Editing a nanobody against a Rhodocytophaga TolC family protein

The starting design was a 114-residue nanobody (VHH) with no reliably predicted position on its target, a TolC family protein from Rhodocytophaga. Binding was never measured, and all structures and outcomes described here were computed.

Target sequence, possibly one domain of the protein: MPPSLKSFINSCLFLCLFIVQACTSDVEETQVLEAAQAYARQNSDIAVNIQAESILEDYARVKVTPKNPGEADEALMYLKKVKGRWEGISLGTGFSPEDYEKLGIPEKIR

Starting design: DVQLQESGGGLVQAGGSLRLSCAASGSISSFKTVGWWRQAPGKEREFVARIIGPFLTNLADSVKGRFTISIDSAENTLALQMNRLKPEDTAVYYCFAKGSSEYWGQGTQVTVSS

Here is the predicted structure of the unmutated complex.
């Protein structure tokens, strides 16, 4: 096993390559990914890759792609931090300006 | 006992846009599948878009690049954004949800004039 011992954190560290941040950034991304998986796990047998694309203030965007191409189209999931916990608030293949405004999504992560 | 109600249908010229919404009496994100089907006069009901849930999506080839599907968990609604509409998109559009049972809305008419 490599020195980074905690395999559960490796994907979060990999995703942080685009954001040079302290250890608190790694924790936030891990919490976002855990919430995205919880939002997803209830009803799916299909294997996916989940990638945190942006975390800004109390909002996050996650990309969901099928591991086997052709099983589904890729989707975006938005999450919001509510009372210290990340919760999925929307999933779709695309969002209108009206959707973004209604959900409160910051322009930088649209 | 889940009730689904579509809204947003109407008449629009080719090239235009419409947004359909489906409100549900139960939690829409708890279903295994939610989506949209349509039926044109004299044709069988056909698949348009679905979210297999809650994170996989499918769009029919005929609507890819023109339609998008999304869920708003707080509002408990399913949406279909239809852009660059064509006369062949004219149909009654049905919201559906599947868990242990299947539920269908009453449908909303979309008419695209040339």
């Amino acid at each position: 096993m490599p020195p980074s011992l905690k395999s559960f954190i490796n994907s979060c560290l990999f995703l942080c390559l685009f954001i040079v941040q302290a250890c608190t950034s790694d924790v936030e991304e891990t919490q976002v990914l855990e919430a995205a998986q919880a939002y997803a796990r209830q009803n799916s047998d299909i294997a996916v890759n989940i990638q945190a694309e942006s975390i800004l203030e109390d909002y996050a965007r996650v990309k969901v792609t099928p591991k086997n191409p052709g099983e589904a189209d890729e989707a975006l999931m938005y999450l919001k931090k509510v009372k210290g916990r990340w919760e999925g608030i929307s999933l779709g293949t695309g969002f209108s300006p009206e959707d973004y405004e209604k959900l409160g999504i910051p322009e930088k992560i649209r | 006992d889940v009730q689904l109600q579509e809204s947003g249908g109407g008449l629009v010229q080719a090239g235009g846009s419409l947004r359909l919404s489906c409100a549900a009496s139960g939690s829409i994100s708890s279903f295994k599948t939610v989506g949209w089907w349509r039926q044109a006069p004299g044709k069988e009901r056909e698949f348009v878009a679905r979210i297999i849930g809650p994170f996989l999506t499918n769009l029919a080839d005929s609507v890819k690049g023109r339609f998008t599907i999304s869920i708003d968990s707080a509002e408990n609604t399913l949406a279909l954004q239809m852009n660059r509409l064509k006369p062949e998109d004219t149909a009654v559009y049905y919201c559906f949800a599947k868990g242990s049972s299947e539920y269908w809305g009453q449908g909303t008419q979309v008419t695209v004039s040339s």

Residues are numbered sequentially along each chain rather than by an antibody scheme, and they belong to the binder unless marked as the target's. CDR1, CDR2 and CDR3 are the nanobody's variable loops. Each design was made from, and compared with, the best one so far, called the parent.

Design 1. For the G53->V/T57->V variant, the predicted affinity declined. Both edits put valine into CDR2, one replacing a flexible glycine and the other exchanging threonine's hydroxyl for a methyl. Neither parent nor variant had a dependable pose, so the decline could not be traced to a contact or to one edit. The starting design remained the parent.

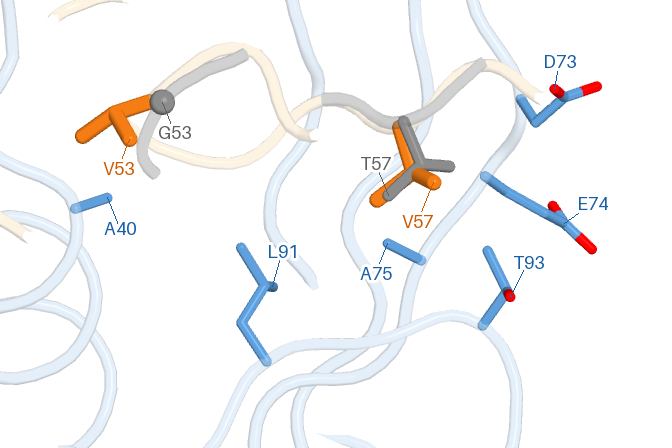
T57->V and G53->V near target A40, D73, A75, L91 and T93, with old side chains gray, new ones orange and target residues blue. Dashes in these pictures mark polar contacts in a single prediction; the description keeps to bonds found in a majority of the models.

Design 2. K32->N/L59->Q on the binder: predicted binding was down against the parent. CDR1 lost a positive charge, and a hydrophobic side chain at the end of CDR2 became a polar amide. The binder's placement stayed uncertain, leaving no contacts to explain the result, and both edits were dropped.

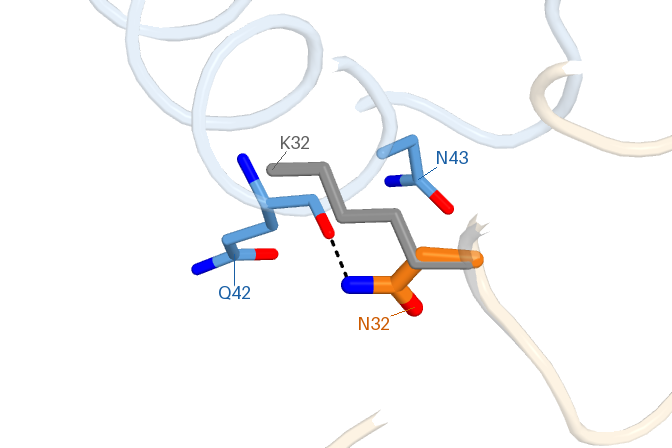
K32->N near target Q42 and N43, with the old binder laid onto the new pose.

Design 3. Basically, P54->M/T57->Y pushed predicted binding downward. Methionine removed proline's restraint on the CDR2 backbone, while tyrosine put a large ring in place of a short, branched side chain. The bulkier loop found no settled site on the target and was not kept.

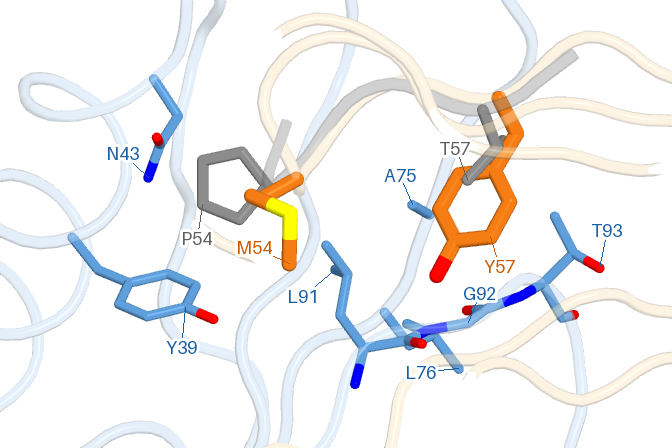
T57->Y and P54->M with target Y39, N43, A75, L91 and T93.

Design 4. On this prediction, V34->T/N58->K made binding weaker. The first edit added polarity to CDR1 with little change in shape, and the second added a long, positively charged side chain to CDR2. With no trustworthy pose before or after, the cause was unclear. The parent stood.

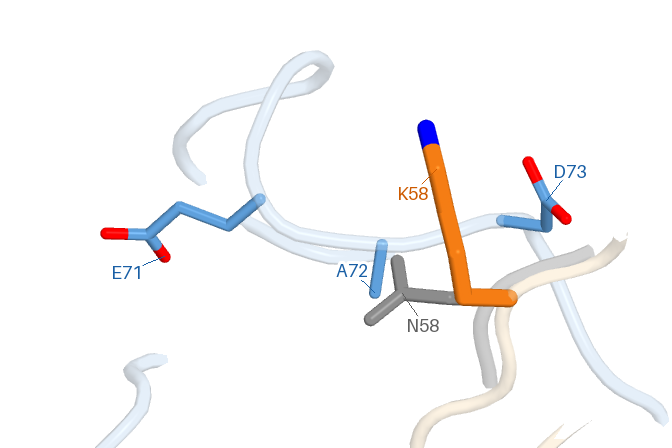
N58->K with target E71, A72 and D73.

Design 5. The I51->S/G53->L variant was set against the parent, and its predicted binding was found to be inferior. The pair removed hydrophobic bulk from the start of CDR2 and added it where glycine had allowed the backbone to turn freely. Either could have been costly, but the pose was too uncertain to tell, and neither was kept.

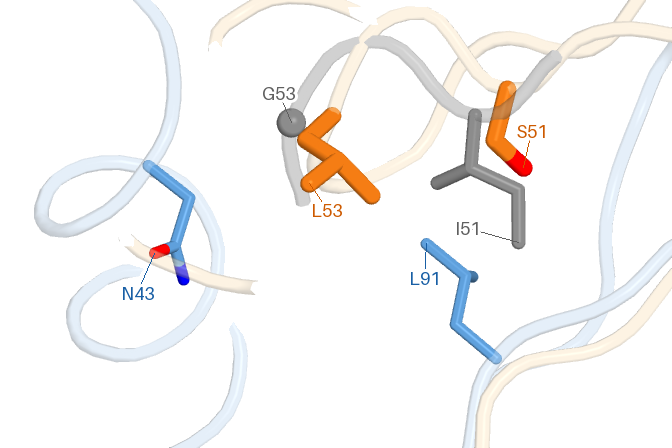
G53->L and I51->S with target N43 and L91.

Design 6. For the G53->S/L56->F variant, the computed affinity declined. The glycine became a small polar residue this time, while position 56 stayed hydrophobic but grew into an aromatic ring. No reliable contacts emerged to account for the loss, and the edits were discarded.

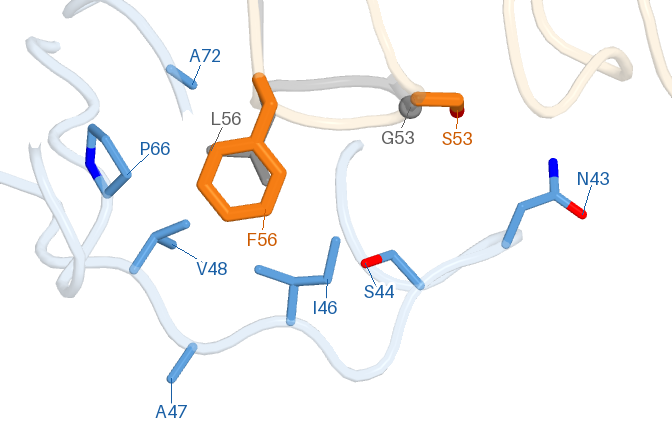
L56->F and G53->S with target N43, S44, I46, V48 and A72.

Design 7. G53->R/F55->E on the binder: modelled binding was down relative to the parent. Two opposite charges entered a largely nonpolar stretch of CDR2. Charged groups are costly to bury without partners, which may have mattered, though there was no firm pose to check this against. The parent was unchanged.

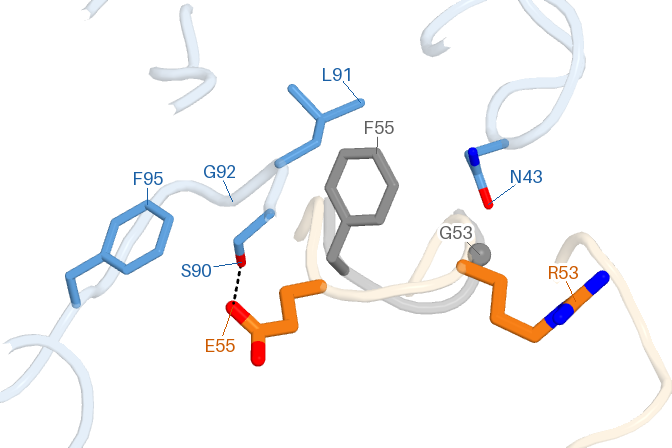
F55->E and G53->R near target N43, S90, L91 and F95, with the old binder laid onto the new pose.

Design 8. I51->T/T57->H pushed predicted binding downward. Threonine kept isoleucine's branched shape in a smaller, more polar form, and histidine brought a polar ring to position 57. The binder still could not be placed with confidence, and neither edit was carried forward.

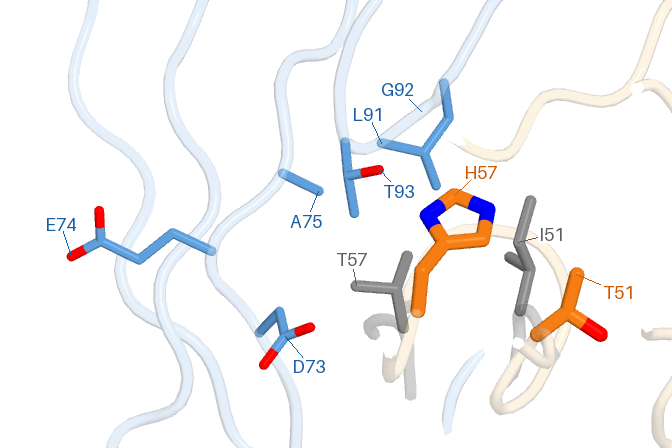
T57->H and I51->T with target D73, A75, L91 and T93.

Design 9. On this prediction, P54->G/L56->G made binding weaker. Two more glycines stripped nonpolar surface from CDR2 and probably loosened the loop. The placement remained unresolved, and the effects of the two edits could not be separated. The pair was dropped.

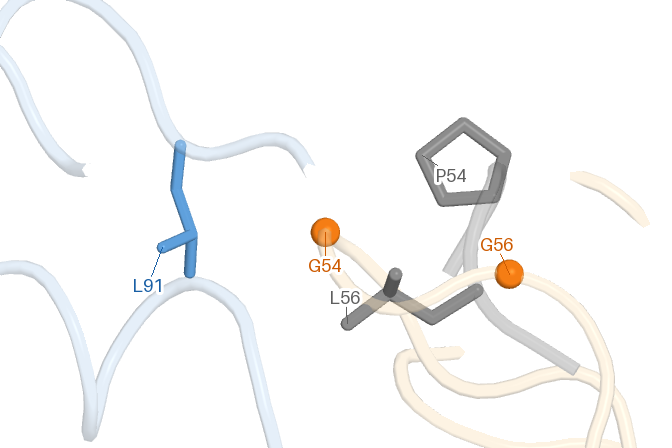
P54->G and L56->G near target L91, with the old binder laid onto the new pose.

Design 10. Set against the parent, the G53->S/N58->R variant was predicted to be the inferior binder. It added a hydroxyl and a positive charge to CDR2 without producing a credible pose, and it was not kept. Every replacement of G53 so far had accompanied a decline, suggesting that the loop needed glycine's flexibility there, although each had come with a second edit.

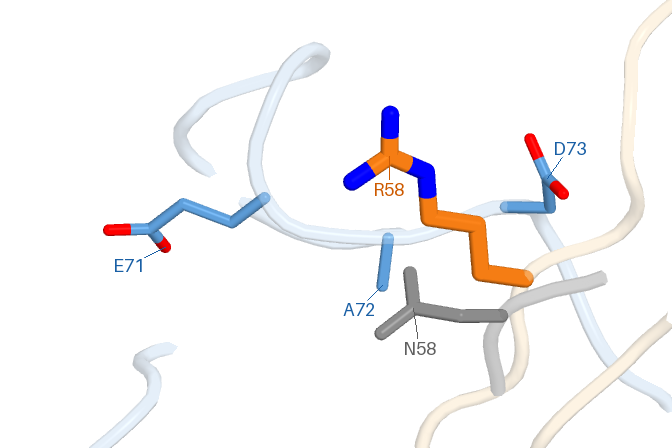
N58->R with target E71, A72 and D73.

Design 11. For the N58->I/S101->T variant, the predicted affinity declined. An amide in CDR2 became a branched hydrocarbon, and a serine in CDR3 gained a methyl group. There were again no dependable contacts to interpret, and the starting design stayed the parent.

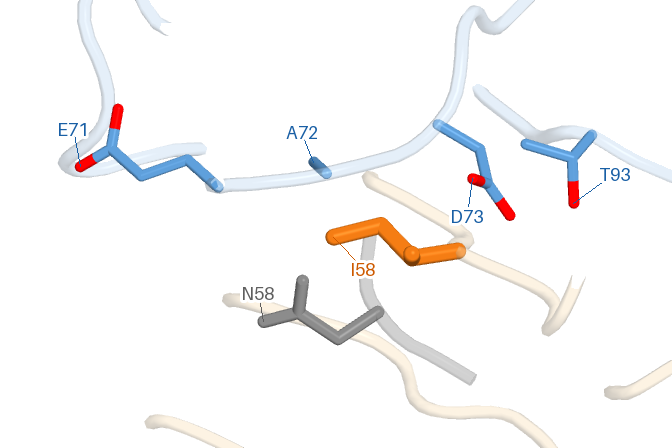
N58->I with target E71, A72, D73 and T93.

Design 12. S30->R/F31->Y on the binder: predicted binding was about flat against the parent. CDR1 gained a positive charge and an aromatic hydroxyl, and the binder's position was still undefined. With no clear advantage, the edits were left behind.

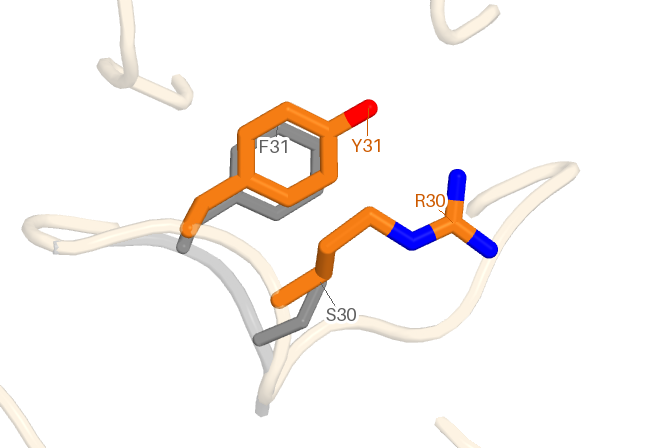
S30->R and F31->Y, with the old binder laid onto the new pose and no target residue near enough to draw.

Design 13. Basically, L56->V/T57->V pushed predicted binding upward. The binder now took up a well-defined pose. V56 rested against target I46, while V57 packed against target A75 and T93 and formed a backbone-to-backbone hydrogen bond with target D73. Valine branches close to the backbone and favors an extended chain, so the pair may have presented that backbone for bonding while supplying compact nonpolar surface. T57->V had also been part of the decline in design 1, so its value could not be judged apart from its partner. This design became the parent.

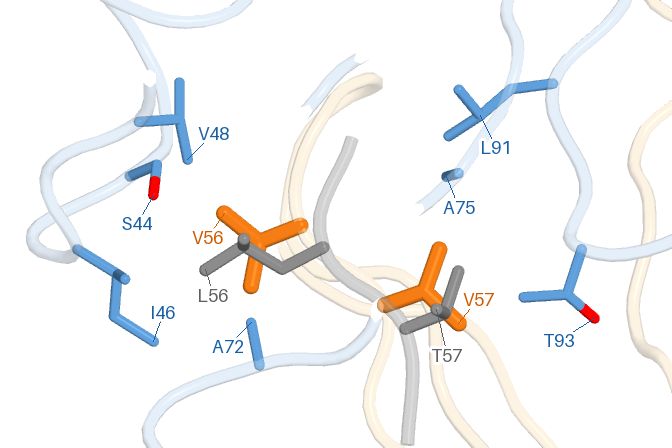
T57->V and L56->V with target I46, V48, A72, A75 and T93.

Design 14. On this prediction, S29->N/F55->V made binding much stronger. S29 had only grazed target Y39, and N29 grazed target Y39 and Q42. The change in CDR2 was larger: F55 had spread across target A36, Q37, A40, V48, I50, V64 and M77, whereas V55 sat against target A40, V64 and L91. V57 also lost its packing with target A75. A smaller hydrophobic group may have let the loop seat better between the target's helix and strands, despite touching less of them, but the share owed to N29 was unknown. Both edits were carried forward.

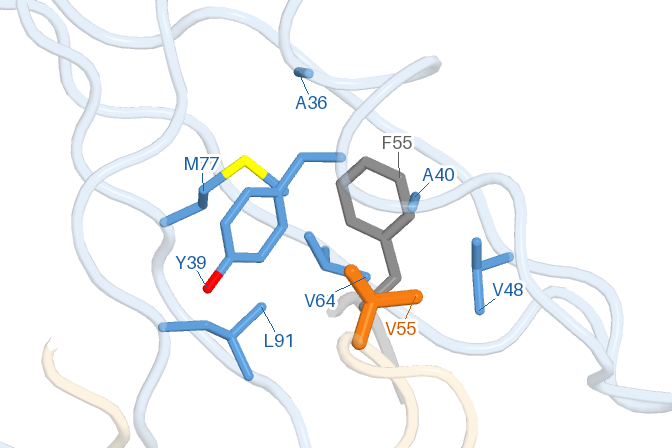
F55->V with target A36, Y39, A40, V48, V64, M77 and L91.

Design 15. The N58->T variant was set against the parent, and its predicted binding was found to be superior. N58 had made a hydrogen bond to the backbone of target E71, while T58 only brushed target E71, A72 and D73. Elsewhere, V55 gained packing against target Y39. The improvement belonged to this single edit, even though it gave up a hydrogen bond. One possible reading was that a short, branched, polar residue helped the neighboring valines settle. Lysine, arginine and isoleucine had brought no gain here, though in paired edits on a different parent. T58 was kept.

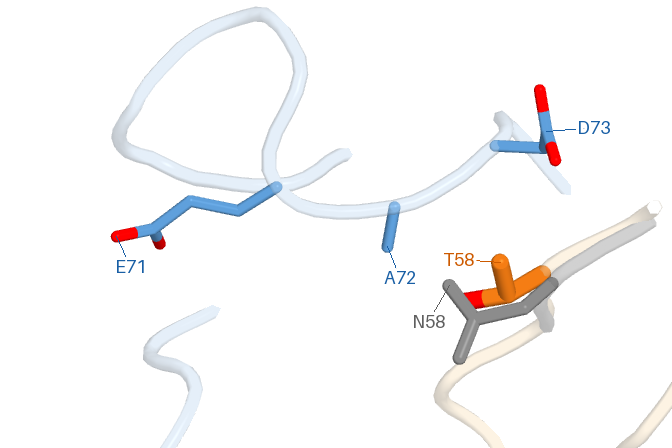
N58->T with target E71, A72 and D73.

Design 16. For the N29->L/V57->H variant, the predicted affinity declined sharply. The binder no longer had a reliable pose. In the parent, N29 had made only glancing contact with target Y39, whereas V57 had held the backbone bond to target D73 and packed against target T93. That made histidine the likelier cause, since its larger, polar ring might not fit where the backbones met, but the edits were not tested separately. Design 15 remained the parent.

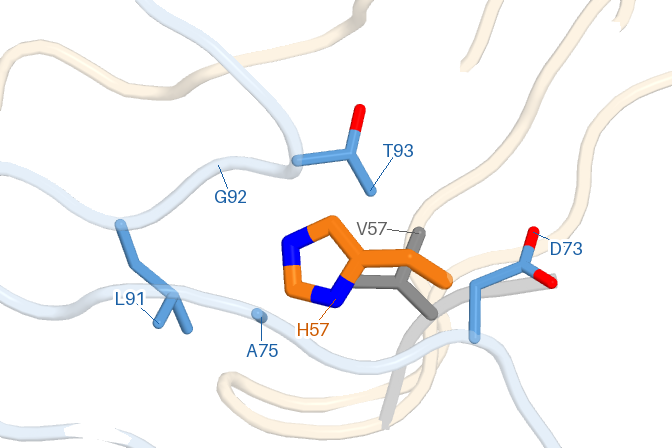
V57->H with target D73, A75, L91, G92 and T93.

Design 17. I52->H/V55->R on the binder: computed binding was down against the parent. Position 52 stayed peripheral, trading a faint contact with target S44 for one with target Q42. V55 had packed against target Y39, A40, V64 and L91. Of these, R55 kept only target A40, and it reached target S44 and V48 instead. V57 regained its contact with target A75. A long, charged side chain probably suited the hydrophobic patch less well than valine, although H52 may have contributed. Neither edit was kept.

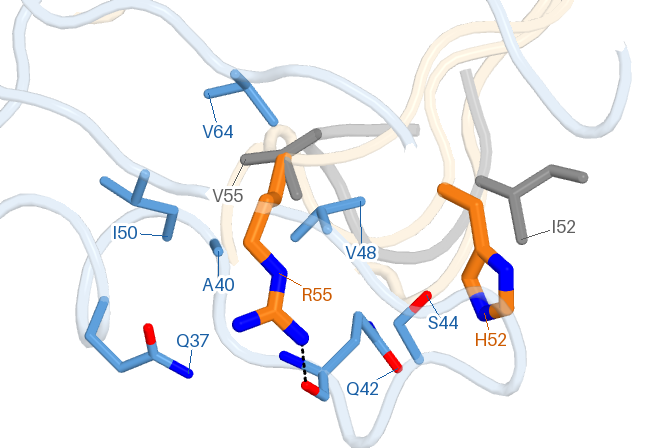
V55->R and I52->H with target A40, Q42, S44, V48 and V64.

Design 18. F31->L/P54->G pushed predicted binding upward. F31 had made no consistent target contact, and L31 just reached target R41. P54 had packed against target Y39 and A40, while G54 only skimmed target Y39, R41 and L91, and V55 lost its packing with target Y39. These lighter contacts did not explain the gain. Glycine may have relaxed the CDR2 turn, but it had accompanied a decline in design 9, where L56 also became glycine, so any benefit seemed to depend on context. L31 could equally have been responsible. Both edits passed into the new parent.

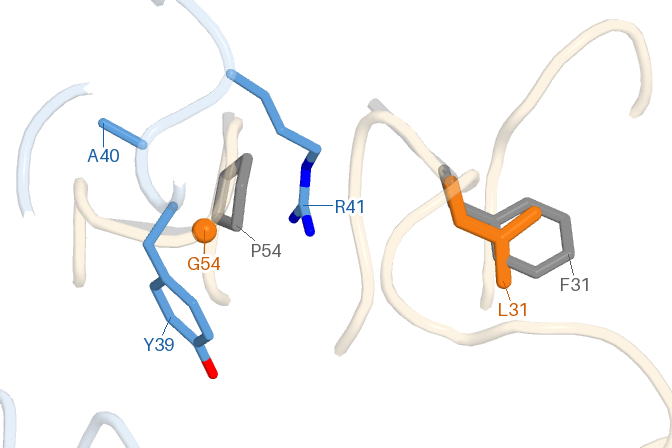
P54->G and F31->L with target Y39, A40 and R41.

Design 19. On this prediction, V57->K/T58->K made binding far weaker. The defined pose was lost. In the parent, V57 had bonded to the backbone of target D73 and leaned on target T93, and T58 had lain lightly against target E71, A72 and D73. Lysines might seem a natural match for that acidic loop, but the parent's hold at these positions came from backbone geometry and close packing, which long, flexible, charged side chains probably disturbed. The edits were rejected.

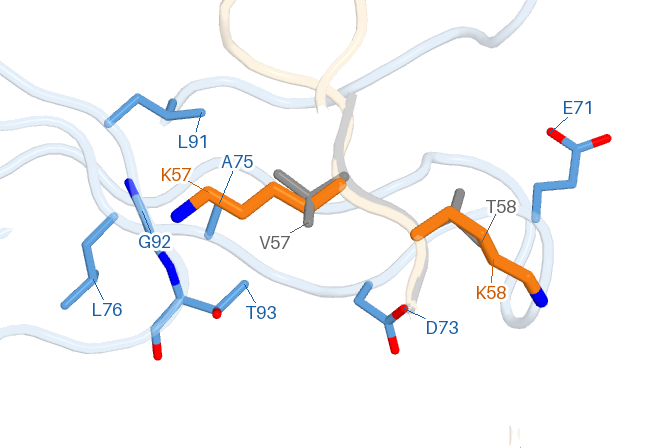
V57->K and T58->K near target E71, D73, A75 and T93, with the variant laid onto the earlier design's pose.

Design 18 was the best overall, with a confidently modelled interface and predicted binding far better than that of the start. It carried S29->N/F31->L/P54->G/F55->V/L56->V/T57->V/N58->T.

Final design: DVQLQESGGGLVQAGGSLRLSCAASGSINSLKTVGWWRQAPGKEREFVARIIGGVVVTLADSVKGRFTISIDSAENTLALQMNRLKPEDTAVYYCFAKGSSEYWGQGTQVTVSS

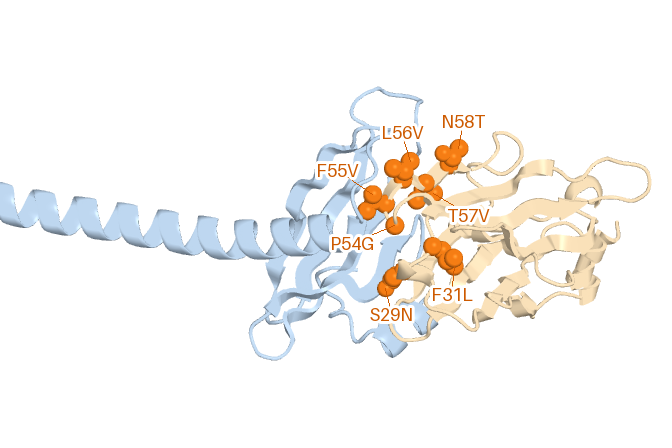
The whole final complex, with the target pale blue, the binder pale orange and the side chains that differ from the start shown as orange spheres.

The predictions favored a binder that met this target with CDR2 and the adjoining framework. Framework residues I69, I71 and S73 formed backbone-to-backbone hydrogen bonds with target T93, L91 and I89, respectively, much as neighboring strands do in a sheet. I71 also made a hydrogen bond with target S90 and S73 made one with target Y39, while T68 packed against target T93 and G94. Salt bridges joined R19 to target D99 and K64 to target D73. These framework positions were never edited, so the case for preserving that strand and the two positive charges rested on the modelled contacts alone.

In the loops, the predictions favored compact hydrophobic side chains: I51 against target L91, V55 against target A40 and L91, V56 against target I46, and V57 against target T93. V57 and L59 both held target D73 through hydrogen bonds involving the backbone, and the polar N29 bonded to target R41. Around these contacts, the favored design had glycines at 53 and 54, leucine at 31 and threonine at 58, the last being the only edit tested alone. With the caution that the other edits came in pairs, the predictions argued against replacing G53, making position 51 polar, putting a charge at 55, putting a ring or a lysine at 57, or adding a positive charge at 58 simply because the nearby target loop was acidic.